Student: The surface this binder covers takes in strands, a helix and neighboring loops of an AraC family transcriptional regulator from Rhodococcus.

The target sequence is: MIEIVKRQAESFVGLTIPEGRPGRPGPGRELVDYTVERIRDRGISEVFVVYAASPPPRTFTVVVGYPCDSTDKMDPGDVLISVRSGYFARFCCEDESKPDALAETWSVADYASARGRIERAFTEDLEVHHPDGSVELFLSLH

The starting minibinder, 65 residues long, is: SETLEMMEATREAIEEAKKALNYVNNKGVVMYEGDPEGYIEHLEDLLDYLIKRYEERLRRERRRR

Modelled complex:
Amino acid sequence: MIEIVKRQAESFVGLTIPEGRPGRPGPGRELVDYTVERIRDRGISEVFVVYAASPPPRTFTVVVGYPCDSTDKMDPGDVLISVRSGYFARFCCEDESKPDALAETWSVADYASARGRIERAFTEDLEVHHPDGSVELFLSLH
Amino acid sequence: SETLEMMEATREAIEEAKKALNYVNNKGVVMYEGDPEGYIEHLEDLLDYLIKRYEERLRRERRRR
Repeated sequence: MIEIVKRQAESFVGLTIPEGRPGRPGPGRELVDYTVERIRDRGISEVFVVYAASPPPRTFTVVVGYPCDSTDKMDPGDVLISVRSGYFARFCCEDESKPDALAETWSVADYASARGRIERAFTEDLEVHHPDGSVELFLSLH
Repeated sequence: SETLEMMEATREAIEEAKKALNYVNNKGVVMYEGDPEGYIEHLEDLLDYLIKRYEERLRRERRRR
């Protein structure tokens, strides 16, 4: 059973990746992981990867950061992005340190969409990287 | 390649940011940039990282010939 979650409107502050690719192993994933570590180096333990979808073909502008709605707390180089409230399909990777674990979680989500079990809106999608090594995916829905 | 596409996207973001706007519109996504010079510096660091990864990939490909 796929968990559906309501999330309130939320703003994030962090570093951009002008074009990212969720779910796939490769240079895009490596750059996201590199940037997550840069945010953790600031002492941020729970790191958000925000994928904001572009018009077709689907590419993503990525912001790697944390919840924050104050411009006073932005470090040099940061942007602020706002995500509207909405419903999300939630998927969970219990331990991203295991080989291919996060990629498999994305594959489960992609398969659920391909099978029509969810209808993705492709507005903003989230990865939440927890200090215990778990990762939650929140995929925006119609 | 994916790395070359990401390098091009980063170069484009740098050029857009040089218009001295507090908001950037990257491929239809609007974000507030608090420090335009800092934002450009971040993108330049990102580009340097991507170039380094691209050069490493080329070395591996040459080794495989």

Tutor: Every structure and binding outcome here is computed rather than measured. The binder's helix 1 lies against target P18, R21 and P27, its strands meet target T61 and V79 to I81, and its helix 2 covers target L31. Each variant is made from, and compared with, the best design so far, called the baseline.

Student: Does E2D+M6N damage binding?

Tutor: It does; predicted binding suffers badly. In the baseline, binder E2 rests on target R21 and P27 and hydrogen-bonds to the G28 backbone, while binder M6 lies against target G28 and L31. The variant cannot be placed reliably, so its contacts are unknown, and neither mutation can be singled out.

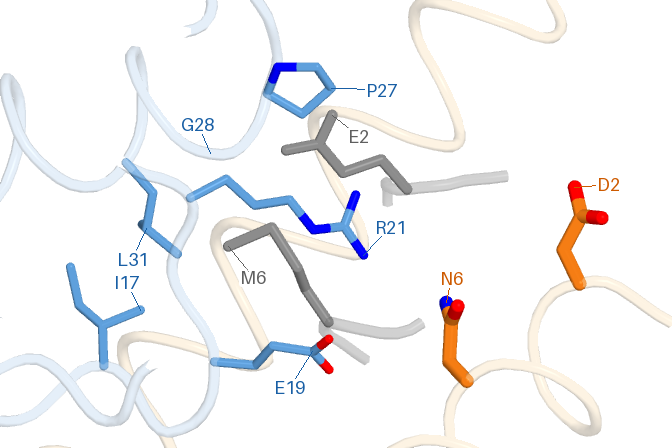
E2D+M6N laid onto the baseline pose near target R21, P27, G28 and L31, with old side chains gray, new ones orange and target residues blue. The close-ups each come from a single predicted structure, whose polar contacts are dashed; the text follows the consensus of the predictions, so the two can differ.

Student: Is the R53N+R57W version a better binder than the baseline?

Tutor: No, it is predicted to be poorer. Both binder arginines form salt bridges with target E30. Binder N53 makes no lasting contact, while W57 meets target P27 and hydrogen-bonds to E30. Neutral side chains may be a poor substitute for positive charge beside that glutamate.

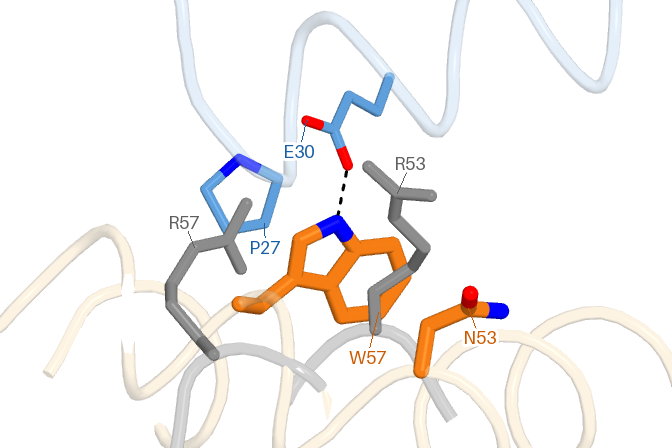
R53N+R57W near target P27 and E30, with the old binder laid onto the new pose.

Student: How does E33V stack up against the baseline?

Tutor: Ahead of it in predicted binding, so E33V is carried forward. This binder loop position only grazes target D78 and V79 with either residue, and binder L50 loses contact with target L31. The contacts don't explain the gain, though removing a negative charge near target D78 may help.

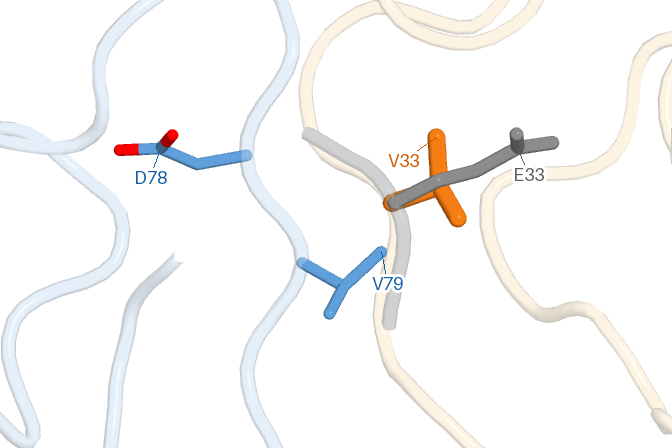
E33V beside target D78 and V79.

Student: Does E2Q+Y32T still hold onto the target as well?

Tutor: Yes, about as well in the model, and the baseline stays. Binder Q2 gives up the glutamate's contacts. On strand 2, T32 loses the tyrosine's packing against target T71, M74 and L80 but keeps the backbone-to-backbone hydrogen bond with L80, which needs no particular side chain.

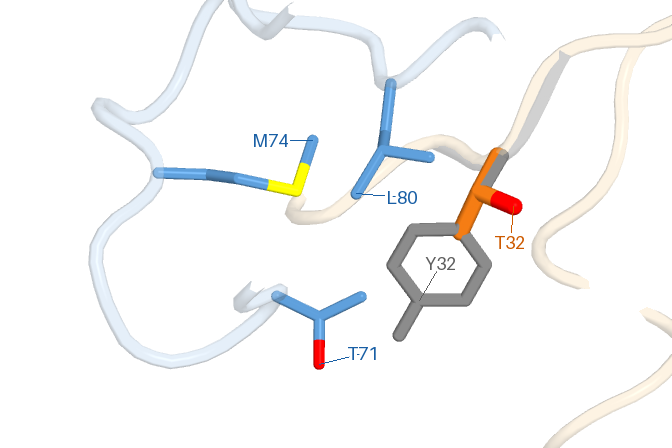
Y32T beside target T71, M74 and L80.

Student: Is Y49H+R57E an upgrade?

Tutor: No, more of a predicted sidegrade, and it isn't kept. On binder helix 2, H49 leans on target L31 as the tyrosine does. Binder R57 touches target P27, which E57 only brushes. R57 has no salt bridge in this baseline, which may be why reversing its charge is tolerated.

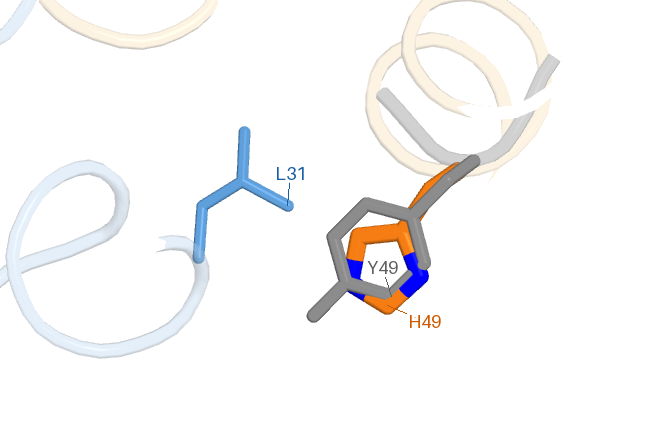
Y49H beside target L31.

Student: Does Y39L cost us anything?

Tutor: Yes, predicted binding weakens. On binder helix 2, Y39 spans target T16 and V79, whereas the smaller leucine reaches only V79. Binder N26 and K27 also lose hydrogen bonds, and new contacts from binder M6, H42 and L46 apparently don't compensate.

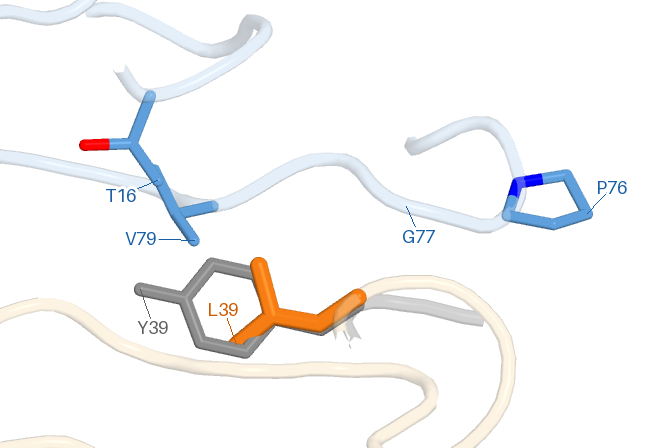
Y39L near target T16 and V79.

Student: Does V29D damage binding?

Tutor: It does; modelled binding suffers. V29, on binder strand 2, nestles against target A52 and T61. Aspartate trades that packing for a hydrogen bond to T61, and binder K27 loses its backbone bond to target S54. The new bond probably doesn't repay the lost packing and the cost of shielding a charge from water.

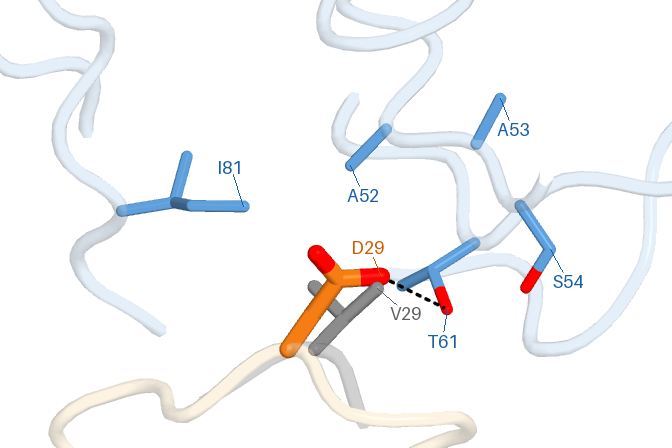
V29D near target A52, S54 and T61.

Student: Is the Y49M version a better binder?

Tutor: No, they're predicted to be on par, so the baseline stands. Binder position 49 shifts from target L31 to Y34, and binder R53 gains contact with target P27. It looks like an even exchange of hydrophobic partners.

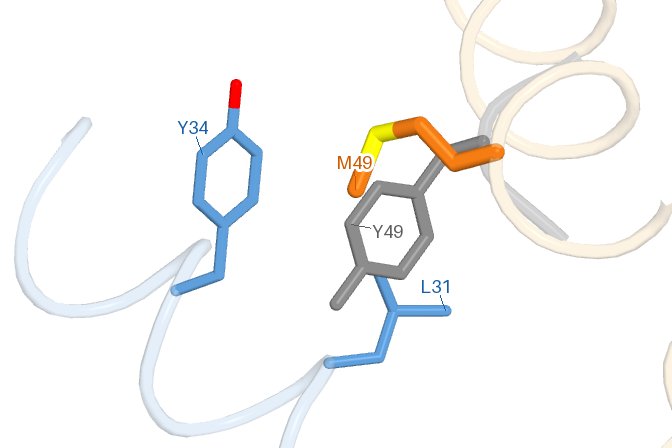
Y49M beside target L31 and Y34.

Student: How does E5D+Y32I stack up?

Tutor: Roughly level in the predictions, and it isn't adopted. Binder D5 loses the glutamate's salt bridge with target R21, but also its closeness to the like-charged target E19, so the effects may offset. Binder I32 leaves target T71 and M74 while keeping its packing and backbone bond with L80. Binder E2 and M6 shed contacts too, without evident net cost.

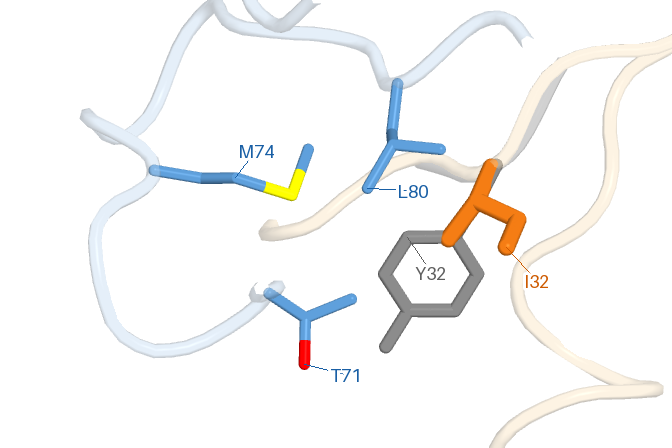
Y32I beside target T71, M74 and L80.

Student: Does N26I+Y39L hold on as well as the baseline?

Tutor: Yes, and far better by prediction, so both mutations join the baseline. On binder strand 1, N26 hydrogen-bonds to target T61 and the P18 backbone. Isoleucine instead packs against both and makes a backbone hydrogen bond to T61. Binder L39 again keeps only target V79. Since Y39L alone does worse, the credit points to N26I, whose branched nonpolar side chain plausibly suits the proline ring and threonine methyl group.

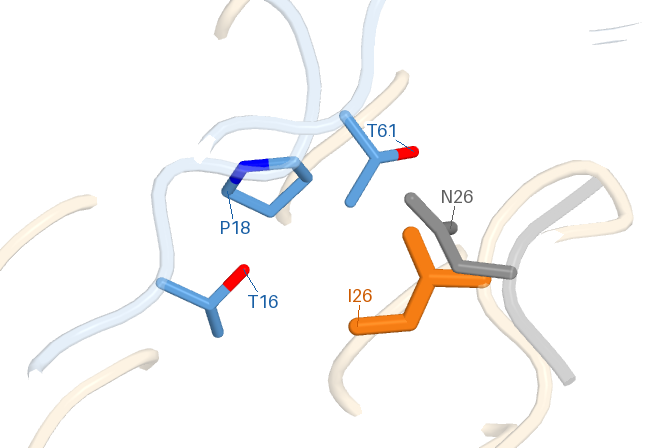
N26I near target T16, P18 and T61.

Student: Is M6D+G34L an upgrade?

Tutor: No, a predicted downgrade. Binder M6 covers target P27, G28 and L31, and aspartate exchanges this for a salt bridge with target R21. In the binder loop, L34 settles against target M74, which glycine only skims. Lost nonpolar packing may outweigh the additions, though the mutations aren't separated.

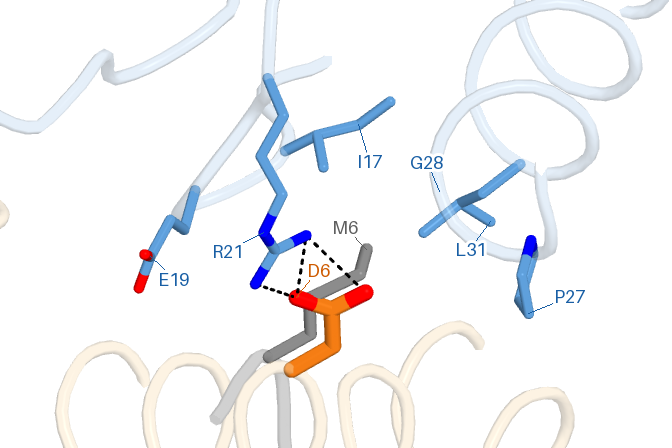
M6D near target R21, P27, G28 and L31.

Student: Does E5R+T10N cost us anything?

Tutor: Yes, some binding is predicted to be lost. On binder helix 1, E5 pairs with target R21, whereas R5 puts positive charge near target R21 and R24. Binder N10 sits more firmly on target P18 than threonine does. Repulsion is a plausible cause, but E5R isn't tested alone.

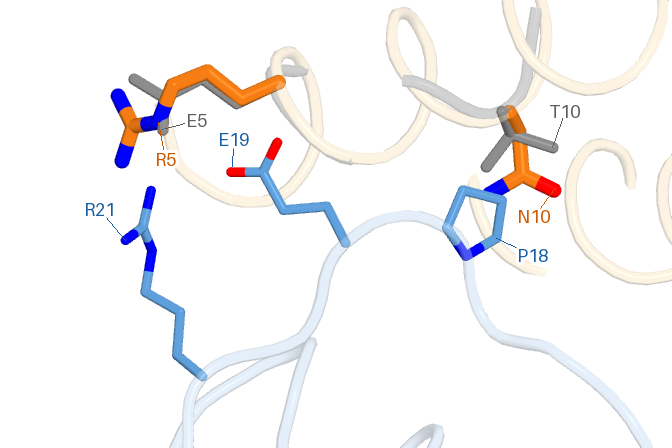
E5R+T10N near target P18, E19 and R21.

Student: Does M31T damage binding?

Tutor: It does; computed binding suffers. From binder strand 2, M31 reaches target T61, V79 and I81. Threonine touches target V79, L80 and I81 but not T61. A long, flexible, nonpolar side chain seems better able to bridge these target strands.

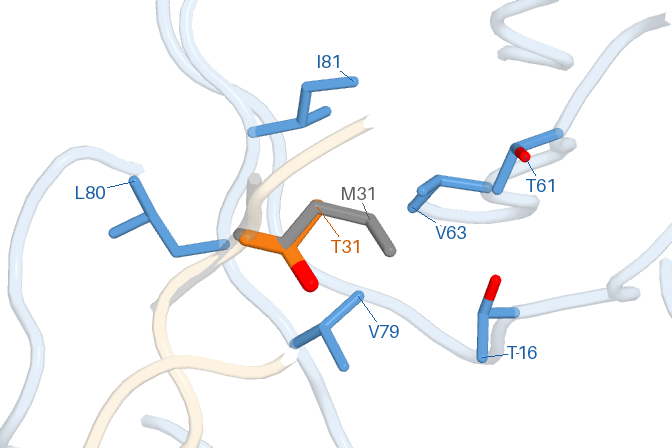
M31T near target T61, V79, L80 and I81.

Student: Is the M6D+A20S version a better binder?

Tutor: No, it is predicted to be far poorer. Binder D6 loses the methionine's packing and finds no stable partner, and binder E2 comes off target P27. Binder loop position 20 has no consistent contact either way. Both variants containing M6D fall behind, which casts suspicion on it without isolating it.

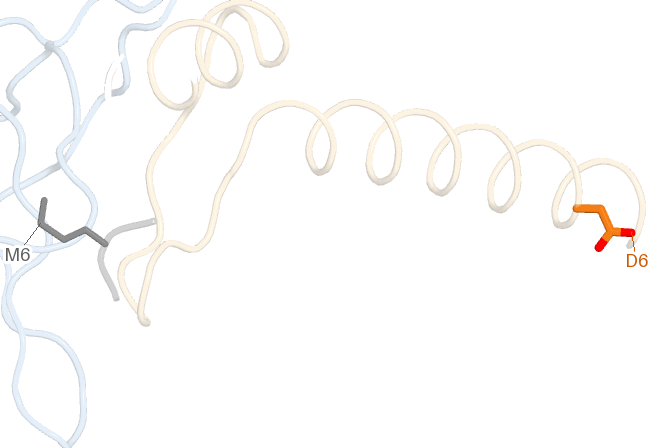
M6D with the old binder laid onto the new pose and no target residue near enough to draw.

Student: How does V33F+Y49M stack up?

Tutor: Ahead in predicted binding, and both mutations enter the baseline. Binder M49 touches target L31 and Y34, where tyrosine meets only L31. Binder F33 skims target M74 as well as the D78 and V79 that valine grazes. Binder T10, D35 and R53 gain packing, while M6 leaves target L31. Y49M alone is level on an earlier baseline, so the gain may come from F33 or from the combination.

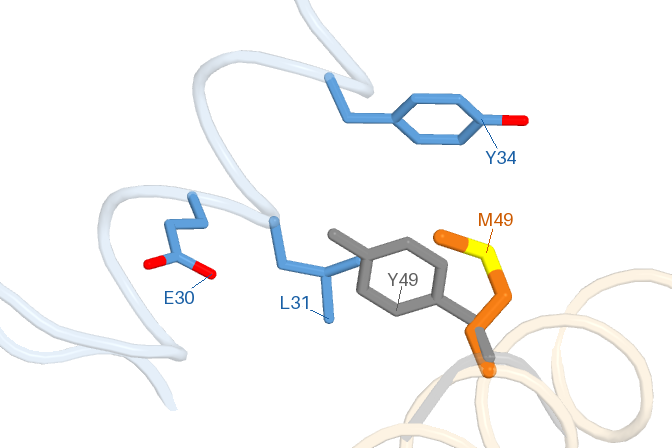
Y49M near target E30, L31 and Y34.

Student: Does V29H still hold on as well?

Tutor: Yes, about as well in the model, so valine stays. Histidine preserves the packing against target A52 and T61 and adds hydrogen bonds to target S54 and the A52 and A53 backbones. Binder I26 loses its backbone bond to target T61, and binder T10 and M31 lose some packing, perhaps cancelling the benefit. Retained packing may be what distinguishes histidine from aspartate here.

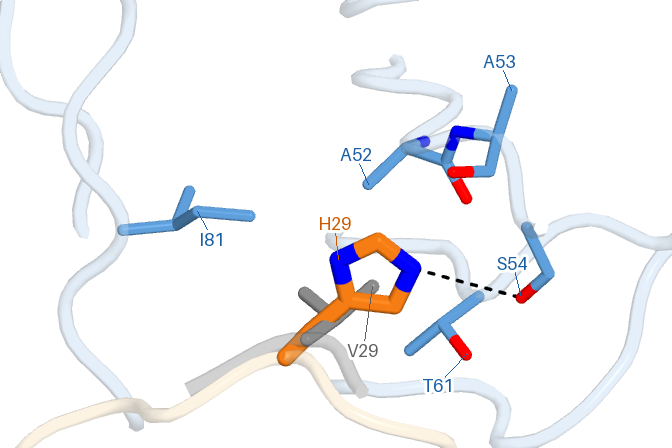
V29H near target A52, A53, S54 and T61.

Student: Is A13I+M31W an upgrade?

Tutor: No, a large predicted downgrade. On binder helix 1, position 13 touches target P18 either way. Binder W31 keeps target T61 and V79 but swaps I81 for T16. Binder A9 and I26 both lose target P18, and I26 also loses its backbone bond to target T61. Added bulk at either site may push these neighbors out of place.

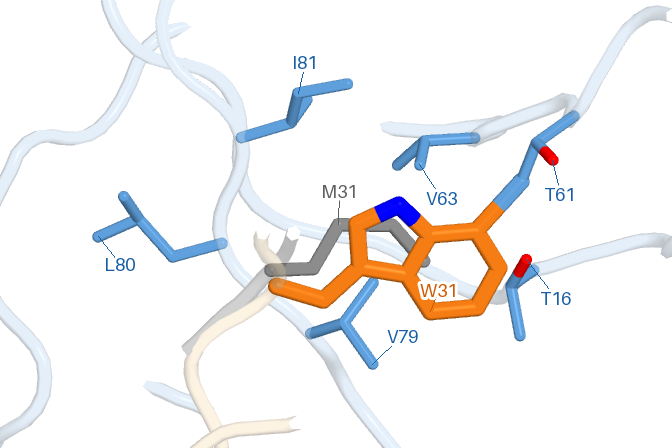
M31W near target T16, T61, V79 and I81.

Student: Which design ranks best overall?

Tutor: The one carrying N26I+E33F+Y39L+Y49M relative to the start. It is predicted to bind far better than the starting design, with a confidently modelled interface.

Its sequence is: SETLEMMEATREAIEEAKKALNYVNIKGVVMYFGDPEGLIEHLEDLLDMLIKRYEERLRRERRRR

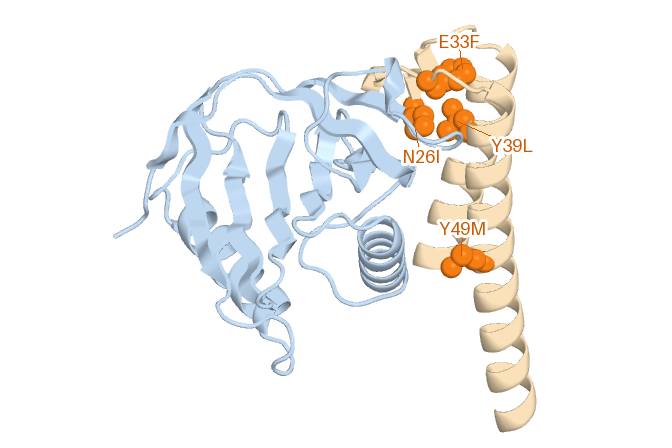
The whole final complex, with the target pale blue, the binder pale orange and the side chains that differ from the start as orange spheres.

Student: What does this target want from a binder?

Tutor: The predictions favor nonpolar packing around target P18 and T61, most clearly from isoleucine at binder position 26. Nearby, they favor valine or histidine at binder 29 against target A52, and methionine at binder 31 spanning target T61, V79 and I81. Binder 32 keeps its backbone bond to target L80 with different side chains, and binder 33 fares better hydrophobic than acidic.

On the binder helices, paired mutations suggest keeping methionine at 6 over target P27 and G28, and arginine at 53 beside target E30. Binder 49 accepts tyrosine, histidine or methionine against target L31 or Y34. Leucine at binder 39 is in the best design but unfavorable alone.

The predictions disfavor aspartate at binder 29 and threonine at 31. Less certainly, since these come in pairs, they disfavor short polar residues at binder 6, positive charge at 5, and added bulk at 13 and 31 together.